The starting design was a nanobody of 119 residues, set against a HEAT repeat domain-containing protein from Pseudomonadota, or possibly one domain of it.

Target sequence: MSTLGEILDQLHDRAQVYQILAESGDLVLMSRLDQIAVETEADVREIALGAVRAFTASADAEAWVRLIGRIQDSQSPAGACLGEMITWSMKQ

Starting nanobody: QVQLVESGGGLVQAGGSLRLSCAASGSTGFFYLMGWYRQAPGKQRELVATISDSGSTKYADSVKGRFTISRDNAKNTVYLQMNSLKPEDTAVYYCRHTAVSLPGVSTYWGQGTQVTVSS

Modelled complex:
């Protein structure tokens, strides 16, 4: 099972971000990240890291419990973690 | 609503220096890419430099080594230090702020500040 620290280490290049999300099967989120990267002229890694930072700085206990539950229930823990953090951050 | 306040422009002799500032207020969402663009008379607006909220930078080739972008996250302010200025750098310089939130990407522009470099 990947920890948050291990997931952050994996975000060192763009292919890792897409591979992590692809393993989770979240093709809608991958497509959305591509669009955001085009619109911002930014690397998808920076967008993903921004979402992770926003989650870790501001998420409440309910959000953390939901994240942990998704990780524990997933065959792709890194993908579930990253996907949930990005989704949460977009809703804020 | 995000509001951007630019300052620091003016008239300078070739070889001189200027420092532009852009203070942002009212930011919402996550991931904040800030940067500077410029537009010379009769030309399209072009990228000069960007900086992410993590400090990653990108520069146009024409300004590398002469311009430095920096950021003070506590003040939500970005700076552009422009050294070794050339007449070709004469333009209106615009601050750009980009943030990601629902329903999507929001982009904001400053009013522009004139930089004039005389021979």
């Amino acid at each position: 099972m990947s920890t948050l620290g291990e997931i952050l280490d994996q975000l060192h290049d763009r292919a890792q971000v897409y591979q992590i999300l692809a393993e989770s099967g979240d093709l809608v989120l991958m497509s959305r990240l591509d669009q955001i990267a085009v619109e911002t002229e930014a690397d998808v890694r920076e967008i993903a890291l921004g979402a992770v930072r926003a989650f870790t700085a501001s998420a409440d206990a309910e959000a953390w419990v939901r994240l942990i539950g998704r990780i524990q229930d997933s065959q792709s823990p890194a993908g579930a973690c990253l996907g949930e953090m990005i989704t949460w951050s977009m809703k804020q | 609503q995000v509001q951007l306040v630019e300052s620091g422009g003016g008239l300078v002799q070739a070889g001189g220096s200027l420092r532009l500032s852009c203070a942002a207020s009212g930011s919402t969402g996550f991931f904040y890419l800030m940067g500077w663009y410029r537009q010379a008379p009769g030309k399209q607006r072009e990228l000069v430099a960007t900086i992410s909220d993590s400090g990653s930078t990108k520069y146009a080739d024409s300004v590398k080594g002469r311009f430095t972008i920096s950021r003070d996250n506590a003040k939500n302010t970005v700076y552009l230090q422009m050294n070794s200025l050339k007449p070709e750098d004469t333009a209106v310089y615009y601050c750009r702020h980009t943030a990601v939130s629902l329903p999507g990407v929001s982009t904001y522009w400053g009013q522009g500040t004139q930089v004039t470099v005389s021979s």

Every structure here was computed, and every verdict on binding came from a predicted assessment of the interface, with nothing measured. Numbering runs sequentially along each chain, with no antibody scheme.

In CDR1, Phe30 lay against the target's Ile47, Gly50, Ala51, Ser89 and Met90, and Phe31 against its Ala42, Glu46 and Ile47. In CDR2, Ser52, Ser54 and Ser56 hydrogen-bonded to target Glu46, while Asp53 formed a salt bridge with target Arg53. Framework Tyr37 and CDR3's Arg96 held target Glu41. Further along CDR3, Thr98, Val100 and Val105 covered the target's Ile36, Glu39 and Thr40, and Leu102 reached its Met90 and Lys91.

A script chose the substitutions, always in the nanobody and always on the incumbent, the best design so far.

Round one made Phe31→Trp + Ser52→Ala + Thr98→Ser + Ser101→Asp, and came out behind in the prediction. It gave no reliable pose, so its new contacts were unknown. The larger ring may have crowded target Glu46 and Ile47, and alanine had no hydroxyl to offer Glu46, but neither effect was isolated.

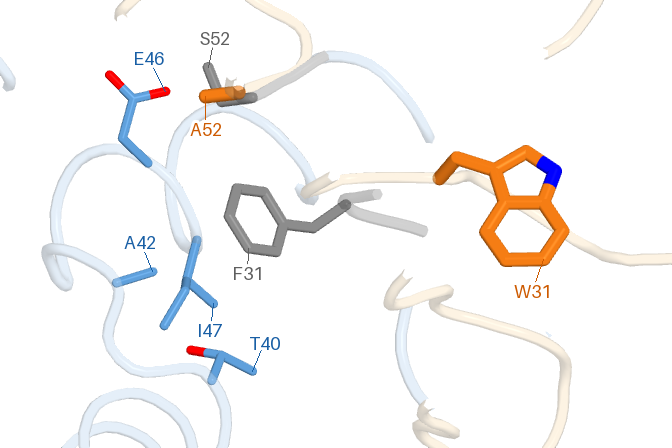
Phe31→Trp + Ser52→Ala laid onto the earlier pose near target Ala42, Glu46 and Ile47, with old side chains gray, new ones orange and target residues blue. The close-ups each come from a single predicted structure, whose polar contacts are dashed; the text goes by what most predictions agree on, which may be fewer bonds.

In round two, Phe30→Ile + Ser56→Ala + Ser101→Gly + Leu102→Phe ranked lower, and could not be placed with confidence. It gave up the aromatic ring beside target Gly50 and Ala51 and a hydroxyl bonded to Glu46, either of which could have mattered.

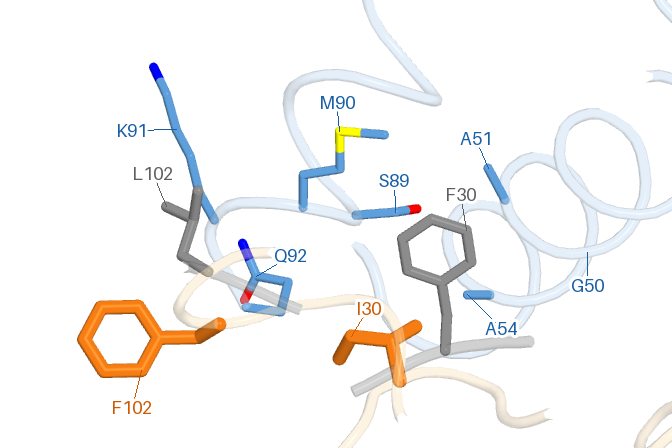
Phe30→Ile + Leu102→Phe beside target Gly50, Ala51, Met90 and Lys91.

Round three, Leu33→Tyr + Ser54→Glu + Ser56→Leu + Val105→Ile, was disfavored by the calculation. Its pose was uncertain. Two serines that had bonded to target Glu46 became a like-charged glutamate and a nonpolar leucine, plausibly poor neighbors for a carboxylate.

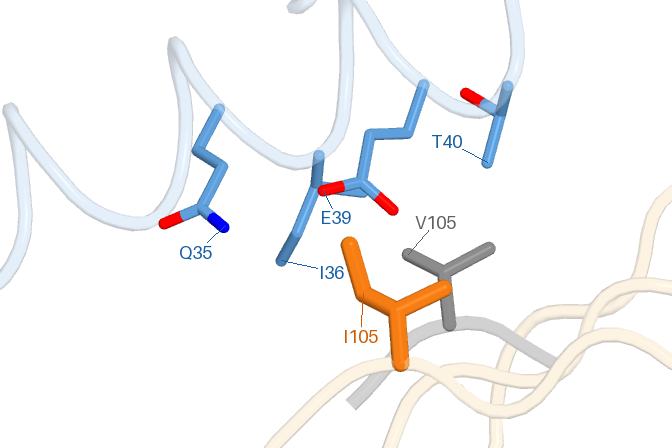
Val105→Ile next to target Ile36, Glu39 and Thr40.

Phe30→Ser + Thr98→Ala + Ser101→Pro + Leu102→Pro, in round four, scored below the incumbent, with no dependable placement. Serine could hardly cover the patch Phe30 had occupied, and consecutive prolines may have distorted CDR3 where its backbone had bonded to target Met90.

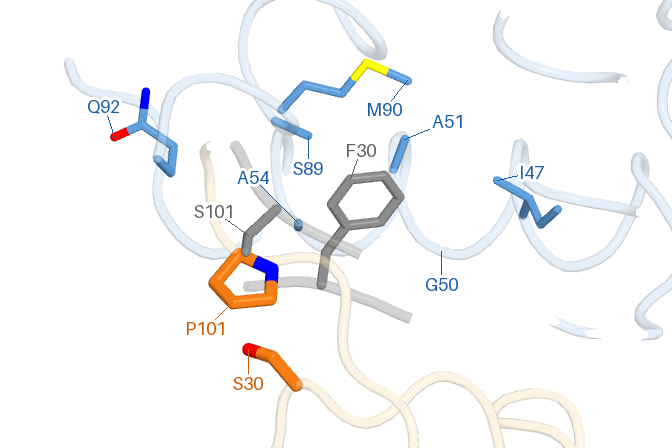
Phe30→Ser + Ser101→Pro laid onto the earlier pose near target Ile47, Ala51, Met90 and Gln92.

Round five tried Phe30→Trp, which was predicted to bind far more tightly and became the incumbent. Tryptophan kept the packing against target Ile47, Gly50, Ala51, Ser89 and Met90, and added a hydrogen bond to the backbone of Ser89. Small residues such as glycine and alanine leave room on a helix for a broad ring, and indole carries an NH donor that phenylalanine lacks. That combination probably explained the gain.

Neighbors adjusted too. The nanobody's Leu33 settled against target Ala42, Arg96 gained a bond to the backbone of target Thr40, and Leu102 moved its backbone bond from target Met90 to Gln92.

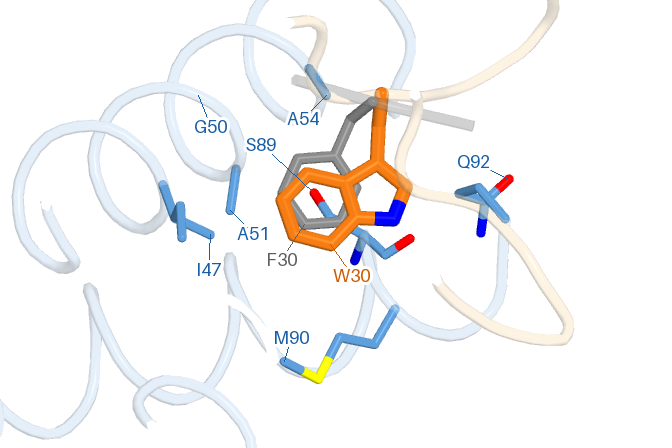
Phe30→Trp among target Ile47, Gly50, Ala51, Ser89 and Met90.

With Leu33→Ile + Leu102→Lys in round six, the prediction stayed about level and the incumbent stood. Isoleucine still touched target Ala42, while lysine kept contact with target Lys91 but let go of Gln92. Elsewhere, the nanobody's Lys58 gained a bond to the backbone of target Glu41 and Arg96 lost its bond to Thr40, so the changes may have offset each other.

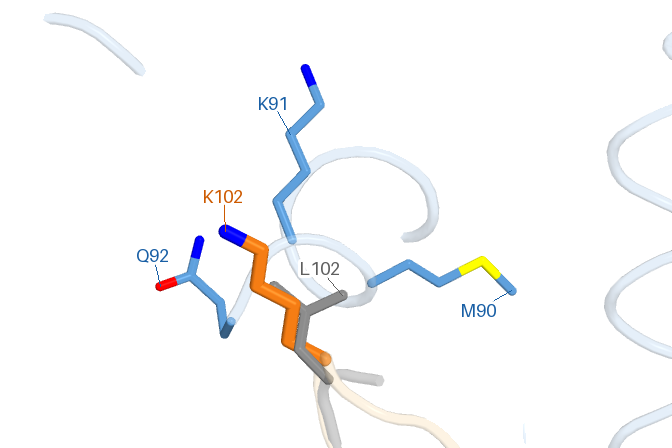
Leu102→Lys beside target Met90, Lys91 and Gln92.

Round seven's Phe31→Val + Ser56→His fell far behind in the prediction, leaving no trustworthy pose. Valine was probably too short to span target Ala42, Glu46 and Ile47 as the ring had, though histidine also replaced a serine bonded to Glu46.

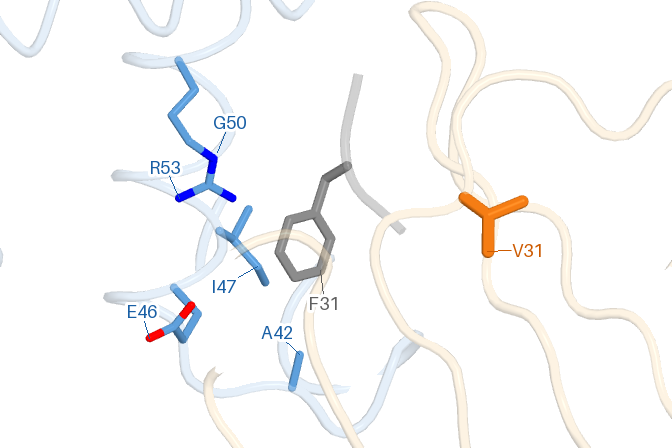
Phe31→Val laid onto the earlier pose near target Ala42, Glu46 and Ile47.

Thr107→Ile, in round eight, ranked about the same and was not kept. Both side chains only grazed target Glu39, which suggested that this CDR3 position contributed little.

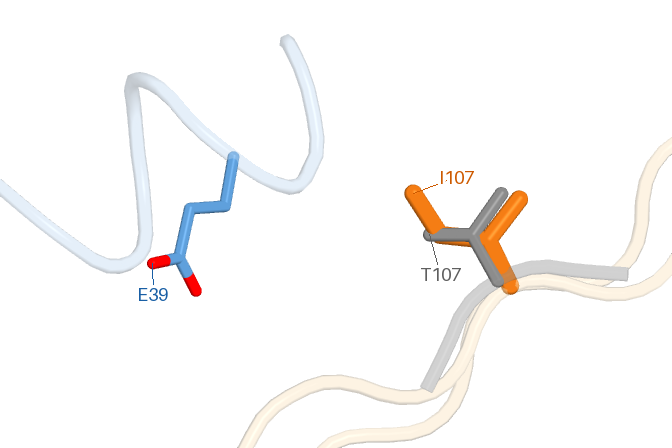
Thr107→Ile near target Glu39.

Round nine introduced Ser52→Arg + Ser54→Met, and the calculation strongly disfavored it. No convincing pose emerged. Both serines had bonded to target Glu46, and although arginine can pair with glutamate, these long side chains may not have fitted where CDR2 approached the helix.

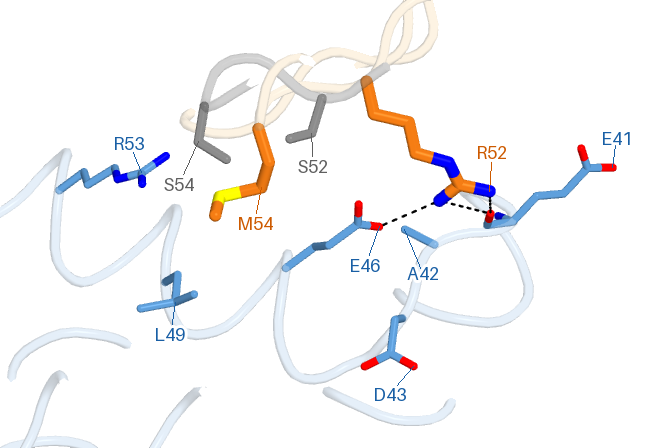
Ser52→Arg + Ser54→Met around target Asp43, Glu46 and Arg53.

In round ten, Leu33→Ile alone left the ranking essentially unchanged and was set aside. Either isomer rested against target Ala42, and the loss of Arg96's bond to the backbone of target Thr40 carried no evident cost.

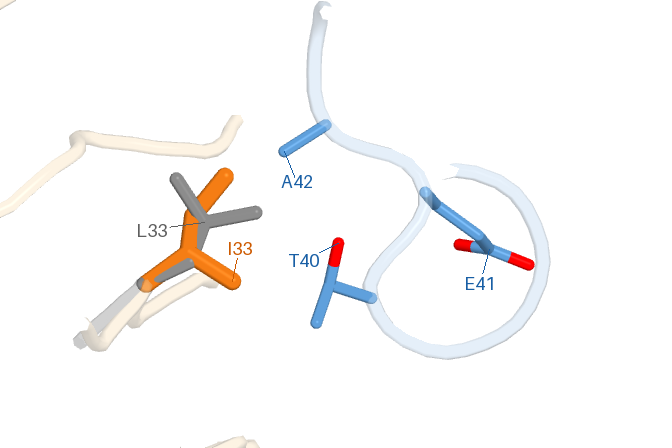
Leu33→Ile beside target Thr40, Glu41 and Ala42.

Round eleven, Trp30→Thr, was predicted to bind far more weakly, and its placement was unresolved. Here one substitution bore the whole effect. Threonine probably could neither cover the surface from target Ile47 to Met90 nor reach the Ser89 backbone, in keeping with the earlier variants carrying isoleucine or serine here.

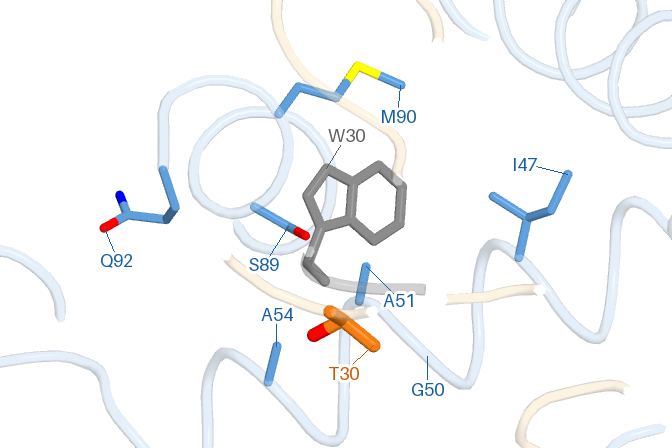
Trp30→Thr facing target Ile47, Gly50, Ala51, Ser89 and Met90.

Phe31→Val + Asp53→Leu + Thr98→Ile + Ser101→Gly scored far below the incumbent in round twelve, without a credible pose. The ring against target Ile47 was gone, as was the charge that paired with target Arg53, and the blame could not be divided.

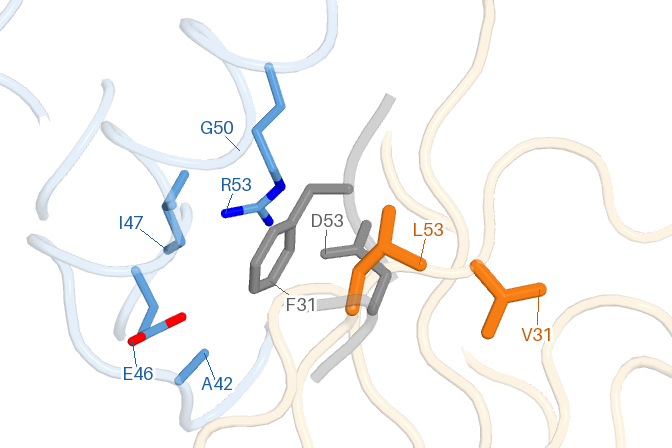
Phe31→Val + Asp53→Leu laid onto the earlier pose near target Glu46, Ile47 and Arg53.

Round thirteen's Thr98→Ala + Leu102→Arg came out ahead in the prediction and took over as incumbent. Alanine still touched target Thr40, so the hydroxyl at 98 appeared dispensable. Arginine kept the contact with target Lys91 and the backbone bond to Gln92, though it no longer packed against Gln92, and Arg96 lost its salt bridge to target Glu41. These contacts did not explain the gain, and neither substitution was tested alone.

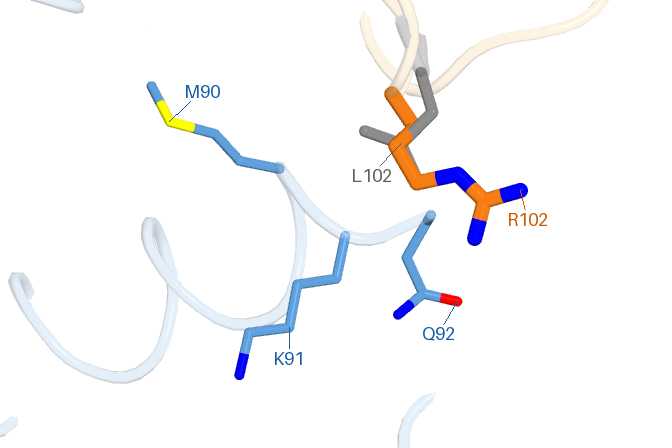
Leu102→Arg beside target Met90, Lys91 and Gln92.

In round fourteen, Ala98→Arg + Thr107→Ser ranked lower. The new arginine bonded to the backbone of target Glu39 and Thr40 and formed a salt bridge with Glu41, while Trp30 gained contact with target Ile36. However, Arg96 lost its bonds to that same backbone, Leu33 left target Ala42, and Ser107 made no lasting contact. Arg98 seemed to displace a neighbor already doing the job.

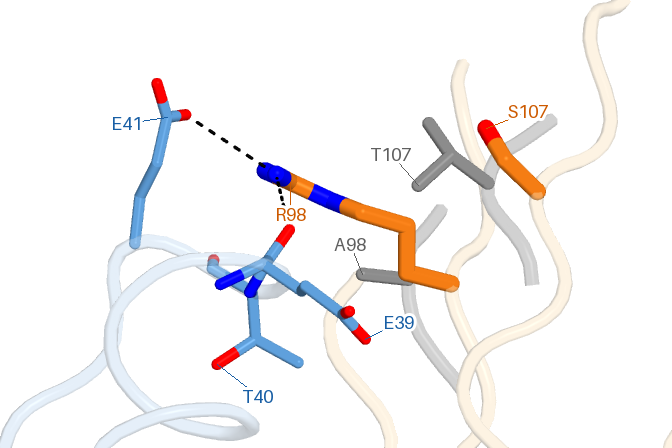
Ala98→Arg + Thr107→Ser near target Glu39, Thr40 and Glu41.

Round fifteen combined Phe31→Tyr + Asp53→Asn + Arg96→Leu + Arg102→Asn, and was heavily disfavored by the calculation. The complex could not be modelled reliably. Asn53 lacked the charge to pair with target Arg53, and leucine's side chain could not bond to the backbone of target Glu39 and Thr40, so the added hydroxyl at 31 was only one suspect.

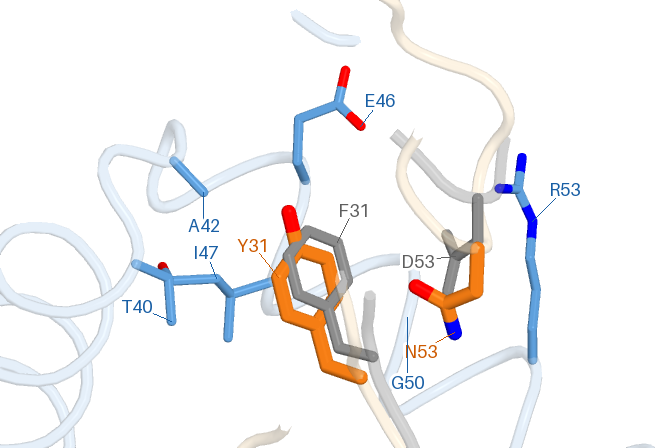
Phe31→Tyr + Asp53→Asn near target Glu46, Ile47 and Arg53.

Arg96→Thr + Val105→Asn, in round sixteen, ranked far lower and yielded no firm pose. Threonine was probably too short to replace the arginine's backbone bonds, and asparagine put a polar amide where valine had lain against target Ile36, Glu39 and Thr40.

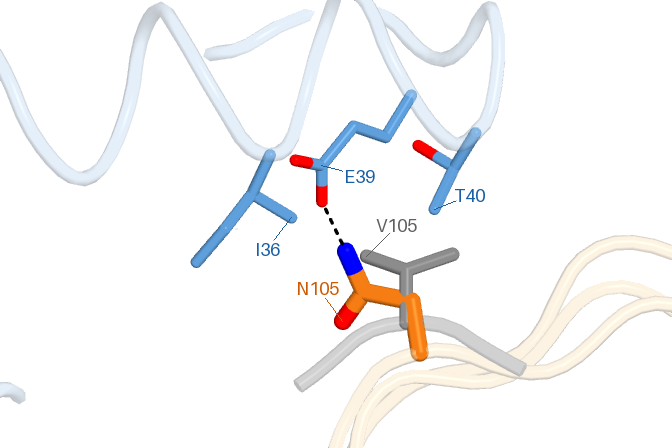
Val105→Asn against target Ile36, Glu39 and Thr40.

Round seventeen made Thr28→Ser + Tyr32→Thr + Leu33→Ile + Ser52→Thr, which scored above the incumbent and replaced it. Positions 28 and 32 had no persistent target contact before or after, and Ile33, neutral when tried alone, still met target Ala42. Thr52 packed against target Glu46 where serine had hydrogen-bonded to it. Meanwhile Ser56 regained its bond to Glu46, and Tyr37 added packing against target Glu41. A better-seated CDR2 or a reshaped CDR1 might have helped, but no single substitution could be credited.

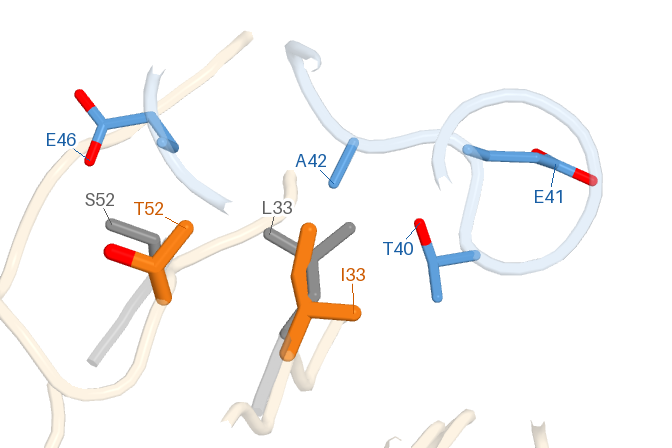
Leu33→Ile + Ser52→Thr near target Glu41, Ala42 and Glu46.

For Phe31→Asp + Ser54→Asp + Ser56→Arg + Ser101→Tyr, in round eighteen, predicted binding was much weaker and the pose doubtful. Two new carboxylates near target Glu46 could have repelled it, and both the ring at 31 and the hydroxyl at 56 were lost.

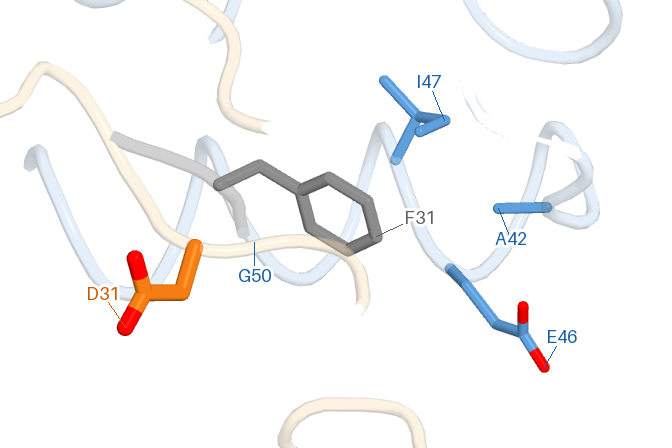
Phe31→Asp facing target Ala42, Glu46 and Ile47.

Round nineteen, Ser54→Arg + Ser56→Tyr + Arg96→Thr + Arg102→His, came out far behind in the prediction, with no secure placement. It brought bulk next to target Glu46 and removed the arginine bonded to the backbone of target Glu39 and Thr40, and either may have unsettled the interface.

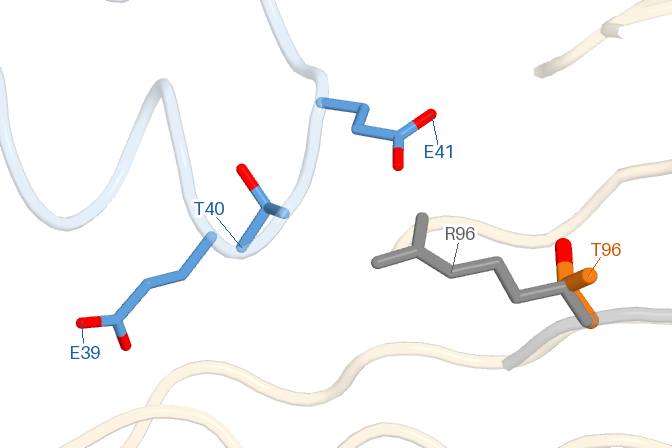
Arg96→Thr laid onto the earlier pose near target Glu39, Thr40 and Glu41.

The best design was therefore that of round seventeen, which ranked far above the start and had a confidently predicted interface. It carried Thr28→Ser + Phe30→Trp + Tyr32→Thr + Leu33→Ile + Ser52→Thr + Thr98→Ala + Leu102→Arg.

Final nanobody: QVQLVESGGGLVQAGGSLRLSCAASGSSGWFTIMGWYRQAPGKQRELVATITDSGSTKYADSVKGRFTISRDNAKNTVYLQMNSLKPEDTAVYYCRHAAVSRPGVSTYWGQGTQVTVSS

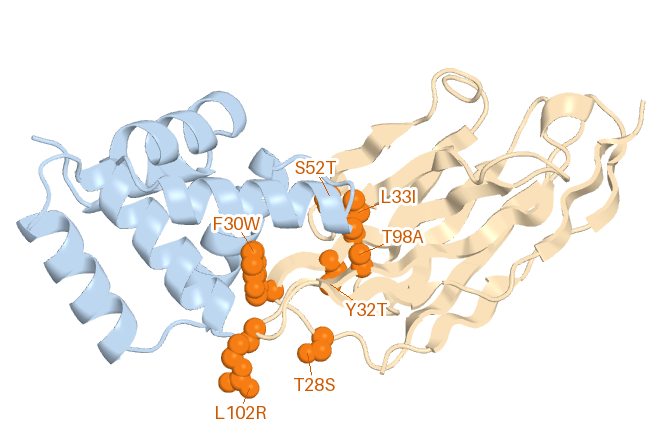
The whole final complex, with the target pale blue, the nanobody pale orange and the side chains that differ from the start as orange spheres.

Above all, the predictions favored tryptophan at nanobody position 30, covering the target's Ile47, Gly50, Ala51 and Met90 and bonding to the Ser89 backbone. They also favored keeping Phe31 against target Ile47, small hydroxyl-bearing residues at 52 and 56 beside target Glu46, Asp53 opposite target Arg53, and Tyr37 and Arg96 along the target's Glu39 to Glu41. The evidence for these was softer, since they were changed only in combination or, for Tyr37, never.

Compact nonpolar residues suited the remaining surface: leucine or isoleucine at 33 against target Ala42, alanine at 98 against Thr40, and valines at 100 and 105 against Ile36. Position 102, beside target Lys91, accepted leucine, lysine or arginine, and 107 appeared to matter little. The calculations argued against a small residue at 30 and, more tentatively, against replacing Phe31 or Arg96, crowding target Glu46 with bulky or acidic side chains, or adding an arginine at 98 to compete with Arg96.